# Nanobody substitutions against 7,8-dihydroneopterin aldolase

The target is 7,8-dihydroneopterin aldolase from a Xanthomonadales bacterium.

Target sequence: MDTIFIRGYKIDAIIGIYSHEKKNKQPLIFNIEISYDTTQACDSDSIEHTVDYHQICNEIYDYVSQSSFNLIEALANKVAQMILAHTIVKEVVIEILKPNALENADTAGIKIARKQNSRY

Starting nanobody, numbered sequentially: QVQLVESGGGLVQAGGSLRLSCAASGFTISGQSAWWYRQAPGKEREWVAAIIGAGGFLWYADSVKGRFTISRDNAKNTVYLQMNSLKPEDTAVYYCNVRVTLPGGGREEYWGQGTQVTVSA

All structures and binding effects here are computed rather than measured, so they may be mistaken.

## Variant 1: p.Phe57Tyr + p.Trp59Tyr + p.Arg107Lys

In the binder's CDR2, Phe57 touches target Tyr63, Gln81 and Met82, while Trp59 covers target Tyr63, Gln66 and Ser67. CDR3 Arg107 meets target Asn58 and salt-bridges to Asp62.

Predicted binding is much weaker, with no reliable placement of the nanobody. A tyrosine hydroxyl may be costly to bury, but the three effects cannot be separated.

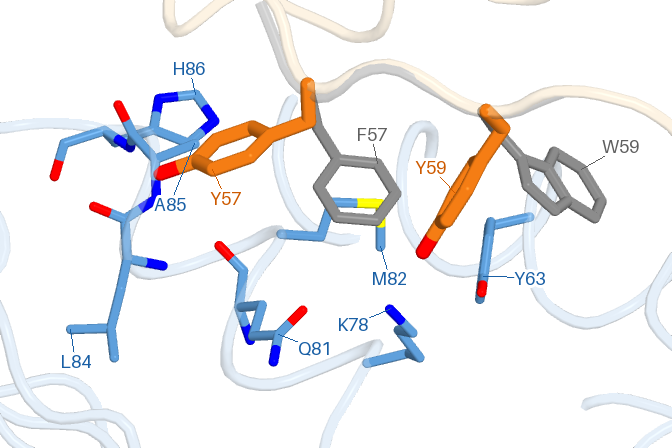
Binder p.Phe57Tyr + p.Trp59Tyr on the earlier pose (old side chains gray, new orange), with target Tyr63, Gln81 and Met82 in blue. These views use one predicted model apiece and draw its polar contacts as dashes; the description keeps to bonds found in a majority of the models.

## Variant 2: p.Ile52Trp + p.Arg107Asn

CDR2 Ile52 sits against target Glu59, Tyr63 and Met82, and binder Arg107 pairs with target Asp62.

Computed binding drops sharply, and the pose is uncertain. Tryptophan may be too bulky here, and neutral asparagine cannot form the salt bridge.

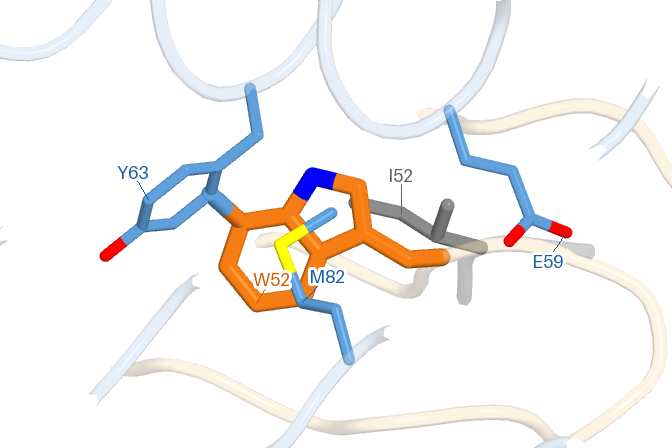
Binder p.Ile52Trp beside target Glu59, Tyr63 and Met82.

## Variant 3: p.Ile52Lys + p.Arg99Ser

Binder Ile52 changes again on that largely hydrophobic patch, along with CDR3 Arg99, another salt-bridge partner of target Asp62.

This is expected to be a far weaker binder, and no dependable pose emerges. Burying lysine's charge or losing the ion pair could be responsible.

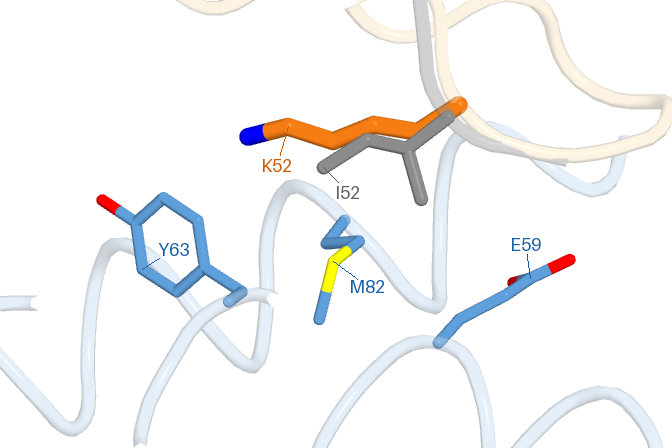
Binder p.Ile52Lys on the earlier pose, near target Glu59, Tyr63 and Met82.

## Variant 4: p.Phe57Ile

The ring of binder Phe57 spans target Tyr63, Gln81 and Met82.

The variant is predicted to bind much more weakly. Ile57 reaches only target Met82, suggesting that hydrophobicity is not enough without the ring's broad surface.

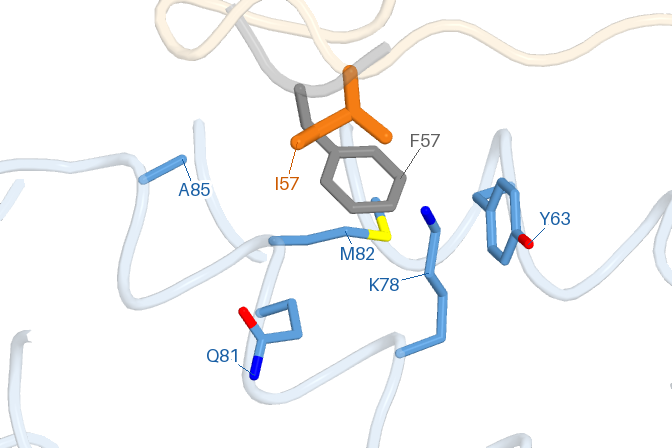
Binder p.Phe57Ile among target Tyr63, Lys78, Gln81, Met82 and Ala85.

## Variant 5: p.Trp35Asn + p.Arg99Lys

CDR1 Trp35 rests on target Asp62 and Gln66, while binder Arg99 pairs with that same aspartate.

Predicted binding is stronger, making this the running best. Asn35 hydrogen-bonds to target Tyr63, and Lys99 touches target Asp62 without a salt bridge. Binder Ser33 and Trp47 gain contact with target Tyr63, while binder Phe57 leaves it. The interface appears to resettle, and neither substitution can take sole credit.

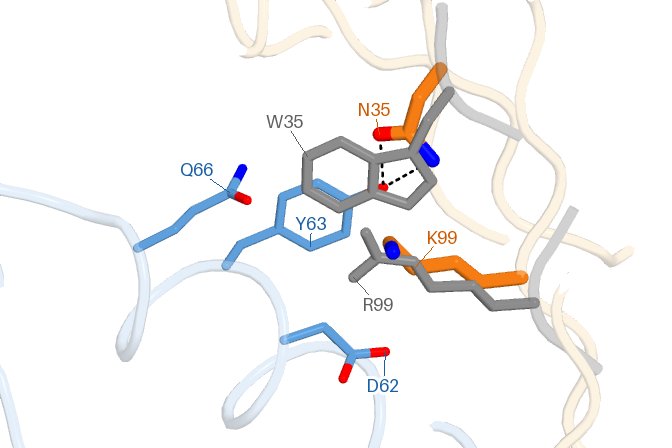
Binder p.Trp35Asn + p.Arg99Lys with target Asp62, Tyr63 and Gln66.

## Variant 6: p.Ser33Arg + p.Phe57Thr

CDR1 Ser33 now touches target Tyr63, and binder Phe57 lies across target Lys78, Gln81, Met82 and Ala85.

Computed binding falls steeply, leaving no trustworthy pose. Threonine probably cannot cover the ring's patch, and arginine may add crowding.

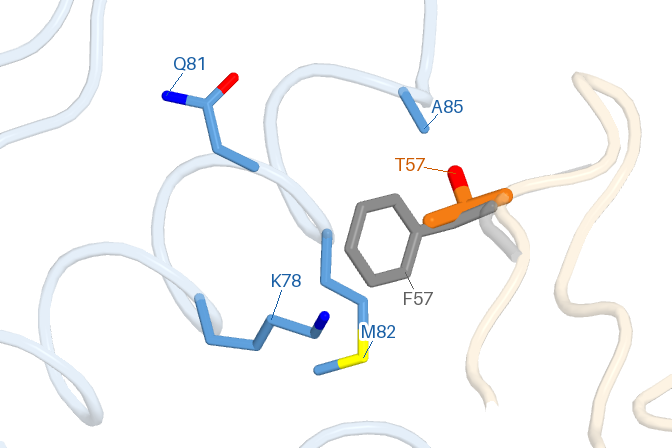
Binder p.Phe57Thr on the earlier pose, with target Lys78, Gln81, Met82 and Ala85.

## Variant 7: p.Trp59Leu + p.Arg107Lys

Binder Trp59 contacts target Tyr63, Phe69, Lys78 and Met82. Binder Arg107 hydrogen-bonds to target Asn58 and salt-bridges to Asp62.

Predicted binding is about the same, so the running best stays. Leu59 settles against target Tyr63, Gln66 and Ser67, while Lys107 keeps the salt bridge but loses the hydrogen bond. The substitutions could be neutral or could offset each other.

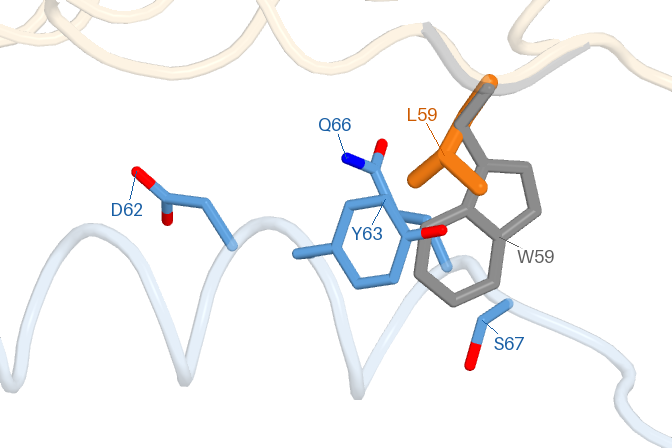
Binder p.Trp59Leu with target Asp62, Tyr63, Gln66 and Ser67, the old binder overlaid on the new pose.

## Variant 8: p.Trp59Leu

Only binder Trp59 changes, starting from the same contacts with target Tyr63, Phe69, Lys78 and Met82.

This variant is predicted to bind more tightly and becomes the running best. Leu59 again meets target Tyr63, Gln66 and Ser67. Binder Ser33 and Ile52 pick up target Asp62, while binder Ser33 and Asn35 release target Tyr63. A smaller nonpolar side chain may let the surfaces fit better.

Variant 7 differs only in having Lys107, so arginine is favored there, perhaps because its guanidinium can engage target Asn58 and Asp62 together.

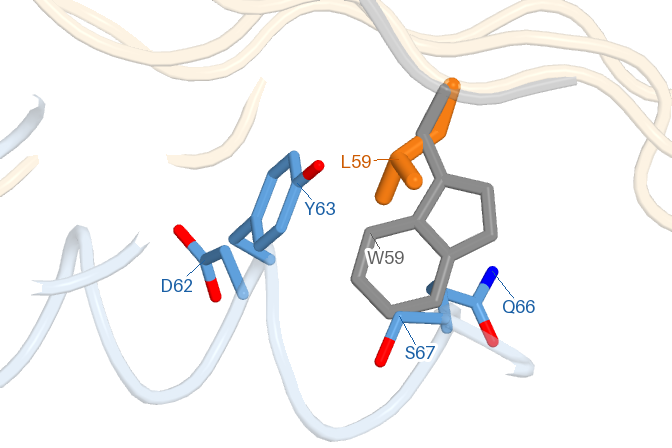
Binder p.Trp59Leu near target Asp62, Tyr63, Gln66 and Ser67, the old binder superposed on the new pose.

## Variant 9: p.Ala54Pro + p.Leu58Ile

In CDR2, Ala54 grazes target Glu59 and Leu58 just reaches target Tyr63.

Computed binding hardly moves, and neither substitution is kept. Pro54 gains target Ala85 and His86, while Ile58 stays marginal. The added contact brings no evident benefit.

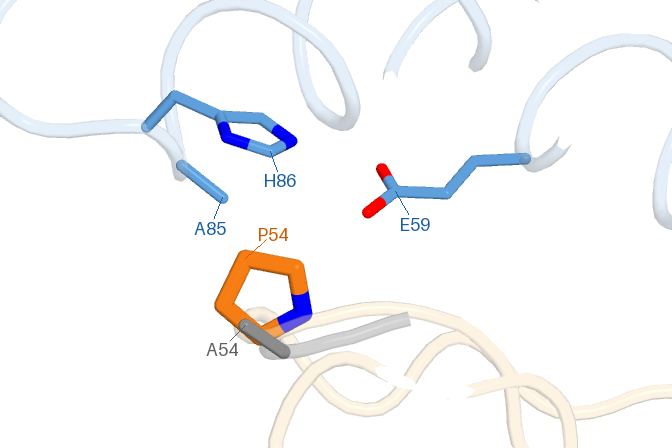
Binder p.Ala54Pro with target Glu59, Ala85 and His86.

## Variant 10: p.Ala34Gly + p.Asn35Trp + p.Ala54Pro

CDR1 Ala34 and Asn35 make no lasting target contact, and binder Ala54 only brushes target Glu59.

Computed binding goes up, and all three substitutions enter the running best. The restored Trp35 lies against target Asp62 and Tyr63, Pro54 meets target His86, and Gly34 remains uninvolved. Binder framework residues Tyr37 and Trp47 gain hydrogen bonds to target Gln66, the latter to its backbone, although binder Ser33 and Ile52 lose target Asp62.

Tryptophan may fill space that asparagine leaves empty, with glycine and proline adjusting the backbone, but no substitution is tested alone.

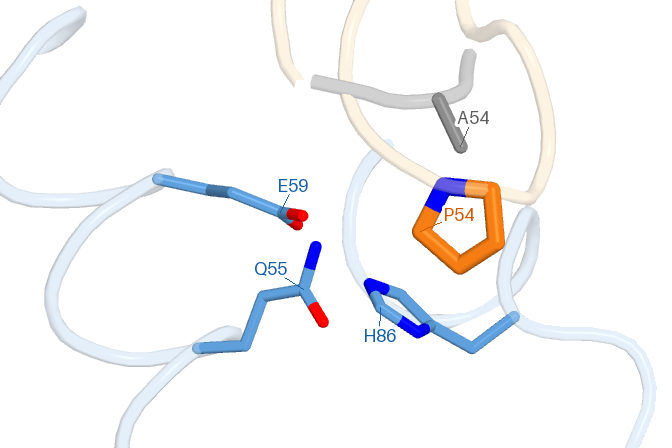
Binder p.Ala54Pro with target Gln55, Glu59 and His86.

## Variant 11: p.Gly31Tyr + p.Lys99Asn

CDR1 Gly31 hydrogen-bonds through its backbone to target Gln55, and binder Lys99 leans on target Asp62.

A much weaker binder is expected. Tyr31 keeps that bond and adds packing against target Gln55 and His86, but Asn99 loses steady contact and both framework hydrogen bonds to target Gln66 disappear. Removing positive charge beside the aspartate may hurt, or tyrosine may tilt the binder.

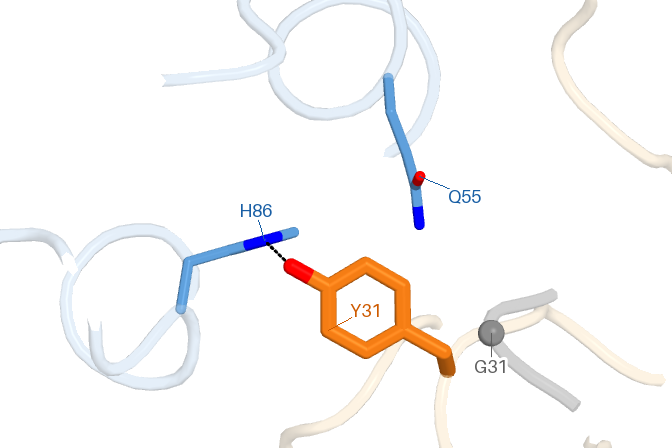
Binder p.Gly31Tyr beside target Gln55 and His86.

## Variant 12: p.Gly53Arg + p.Gly55Lys

CDR2 Gly53 skims target Gln55 and Glu59, while binder Gly55 lightly touches target Ala85.

Predicted binding is far weaker, without a convincing pose. Long side chains may crowd the interface or distort a loop that depends on glycine.

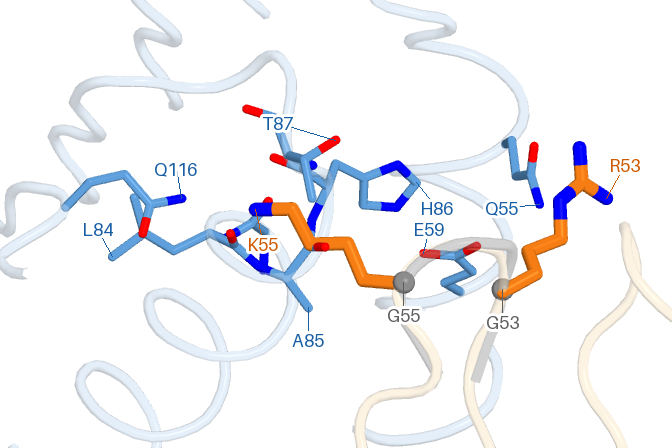
Binder p.Gly53Arg + p.Gly55Lys on the earlier pose, near target Gln55, Glu59, Ala85 and His86.

## Variant 13: p.Gly53Val

Binder Gly53, at the edge of target Gln55 and Glu59, changes alone.

Computed binding goes down markedly. Val53 only grazes target Glu59. Despite some new contacts elsewhere, binder Gly31 and Tyr37 lose their hydrogen bonds to target Gln55 and Gln66, respectively. Glycine's small size or backbone freedom probably matters, which also fits variant 12.

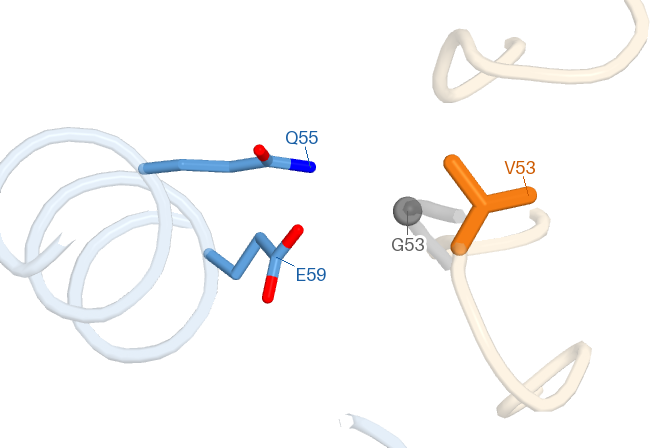
Binder p.Gly53Val near target Gln55 and Glu59.

## Variant 14: p.Phe57Tyr + p.Lys99Met

Binder Phe57 covers target Lys78, Gln81, Met82 and Ala85, and binder Lys99 touches target Asp62.

The pair is predicted to weaken binding greatly, and the pose is unresolved. Either the added hydroxyl or the lost charge could contribute, echoing variants 1 and 11.

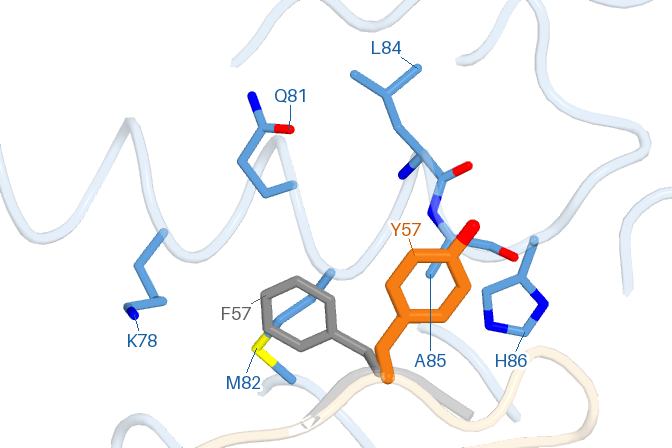
Binder p.Phe57Tyr on the earlier pose, facing target Lys78, Gln81, Met82 and Ala85.

## Variant 15: p.Ser33Pro + p.Ile52Leu + p.Thr101Ser

Binder Ile52 rests against target Glu59, which binder Ser33 scarcely reaches. CDR3 Thr101 contacts target His54 and Gln55 and hydrogen-bonds to Asn58.

The variant is predicted to bind far more weakly. Pro33 and Leu52 both touch target Glu59. Ser101 keeps its hydrogen bond but loses target His54, and binder Arg107 loses its hydrogen bond to target Asn58. Threonine's methyl may matter, though these modest changes do not fully explain so large a drop.

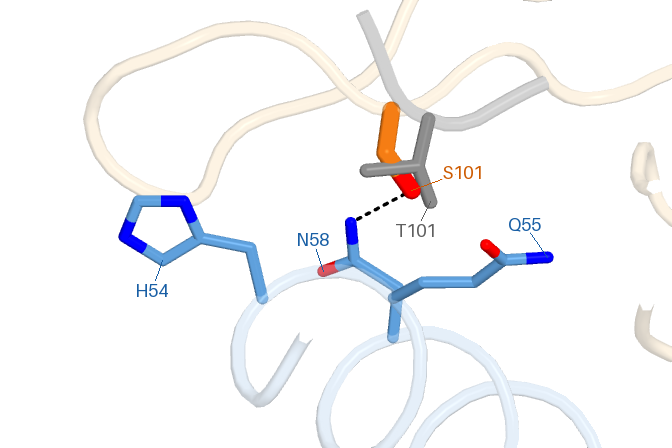
Binder p.Thr101Ser with target His54, Gln55 and Asn58.

## What this target wants from a binder

Variant 10 is the overall best, with far stronger predicted binding than the start. Its net changes are p.Ala34Gly + p.Ala54Pro + p.Trp59Leu + p.Arg99Lys.

Final sequence: QVQLVESGGGLVQAGGSLRLSCAASGFTISGQSGWWYRQAPGKEREWVAAIIGPGGFLLYADSVKGRFTISRDNAKNTVYLQMNSLKPEDTAVYYCNVKVTLPGGGREEYWGQGTQVTVSA

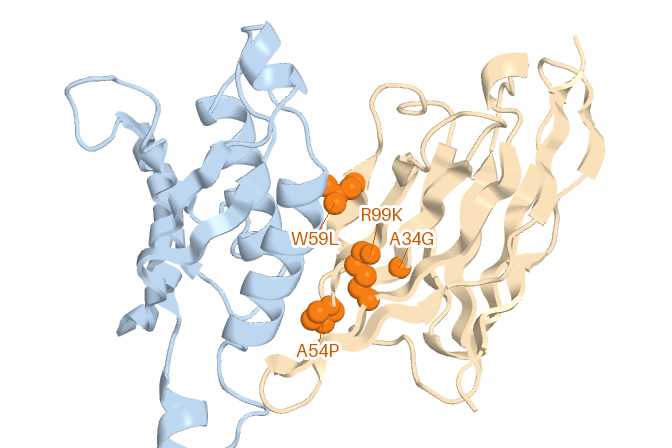
The final complex, with the target pale blue, the binder pale orange and side chains differing from the start as orange spheres.

On this mostly helical surface, the predictions most clearly favor a phenyl ring at binder position 57 over target Lys78, Gln81, Met82 and Ala85, leucine at 59 against target Tyr63, arginine at 107 bridging target Asn58 and Asp62, and glycine at 53.

With less direct support, they favor a positive side chain at binder position 99 near target Asp62, binder Trp35 against target Asp62 and Tyr63, binder Ile52 against target Glu59, and binder Thr101 beside target His54, Gln55 and Asn58. The favored pose also keeps hydrogen bonds from binder Gly31 to target Gln55, and from binder Tyr37 and Trp47 to target Gln66.

The predictions argue against shrinking binder Phe57 or enlarging Gly53. Tyrosine at 57, tryptophan or lysine at 52, and neutral residues at 99 also fare poorly, though each appears only alongside other substitutions.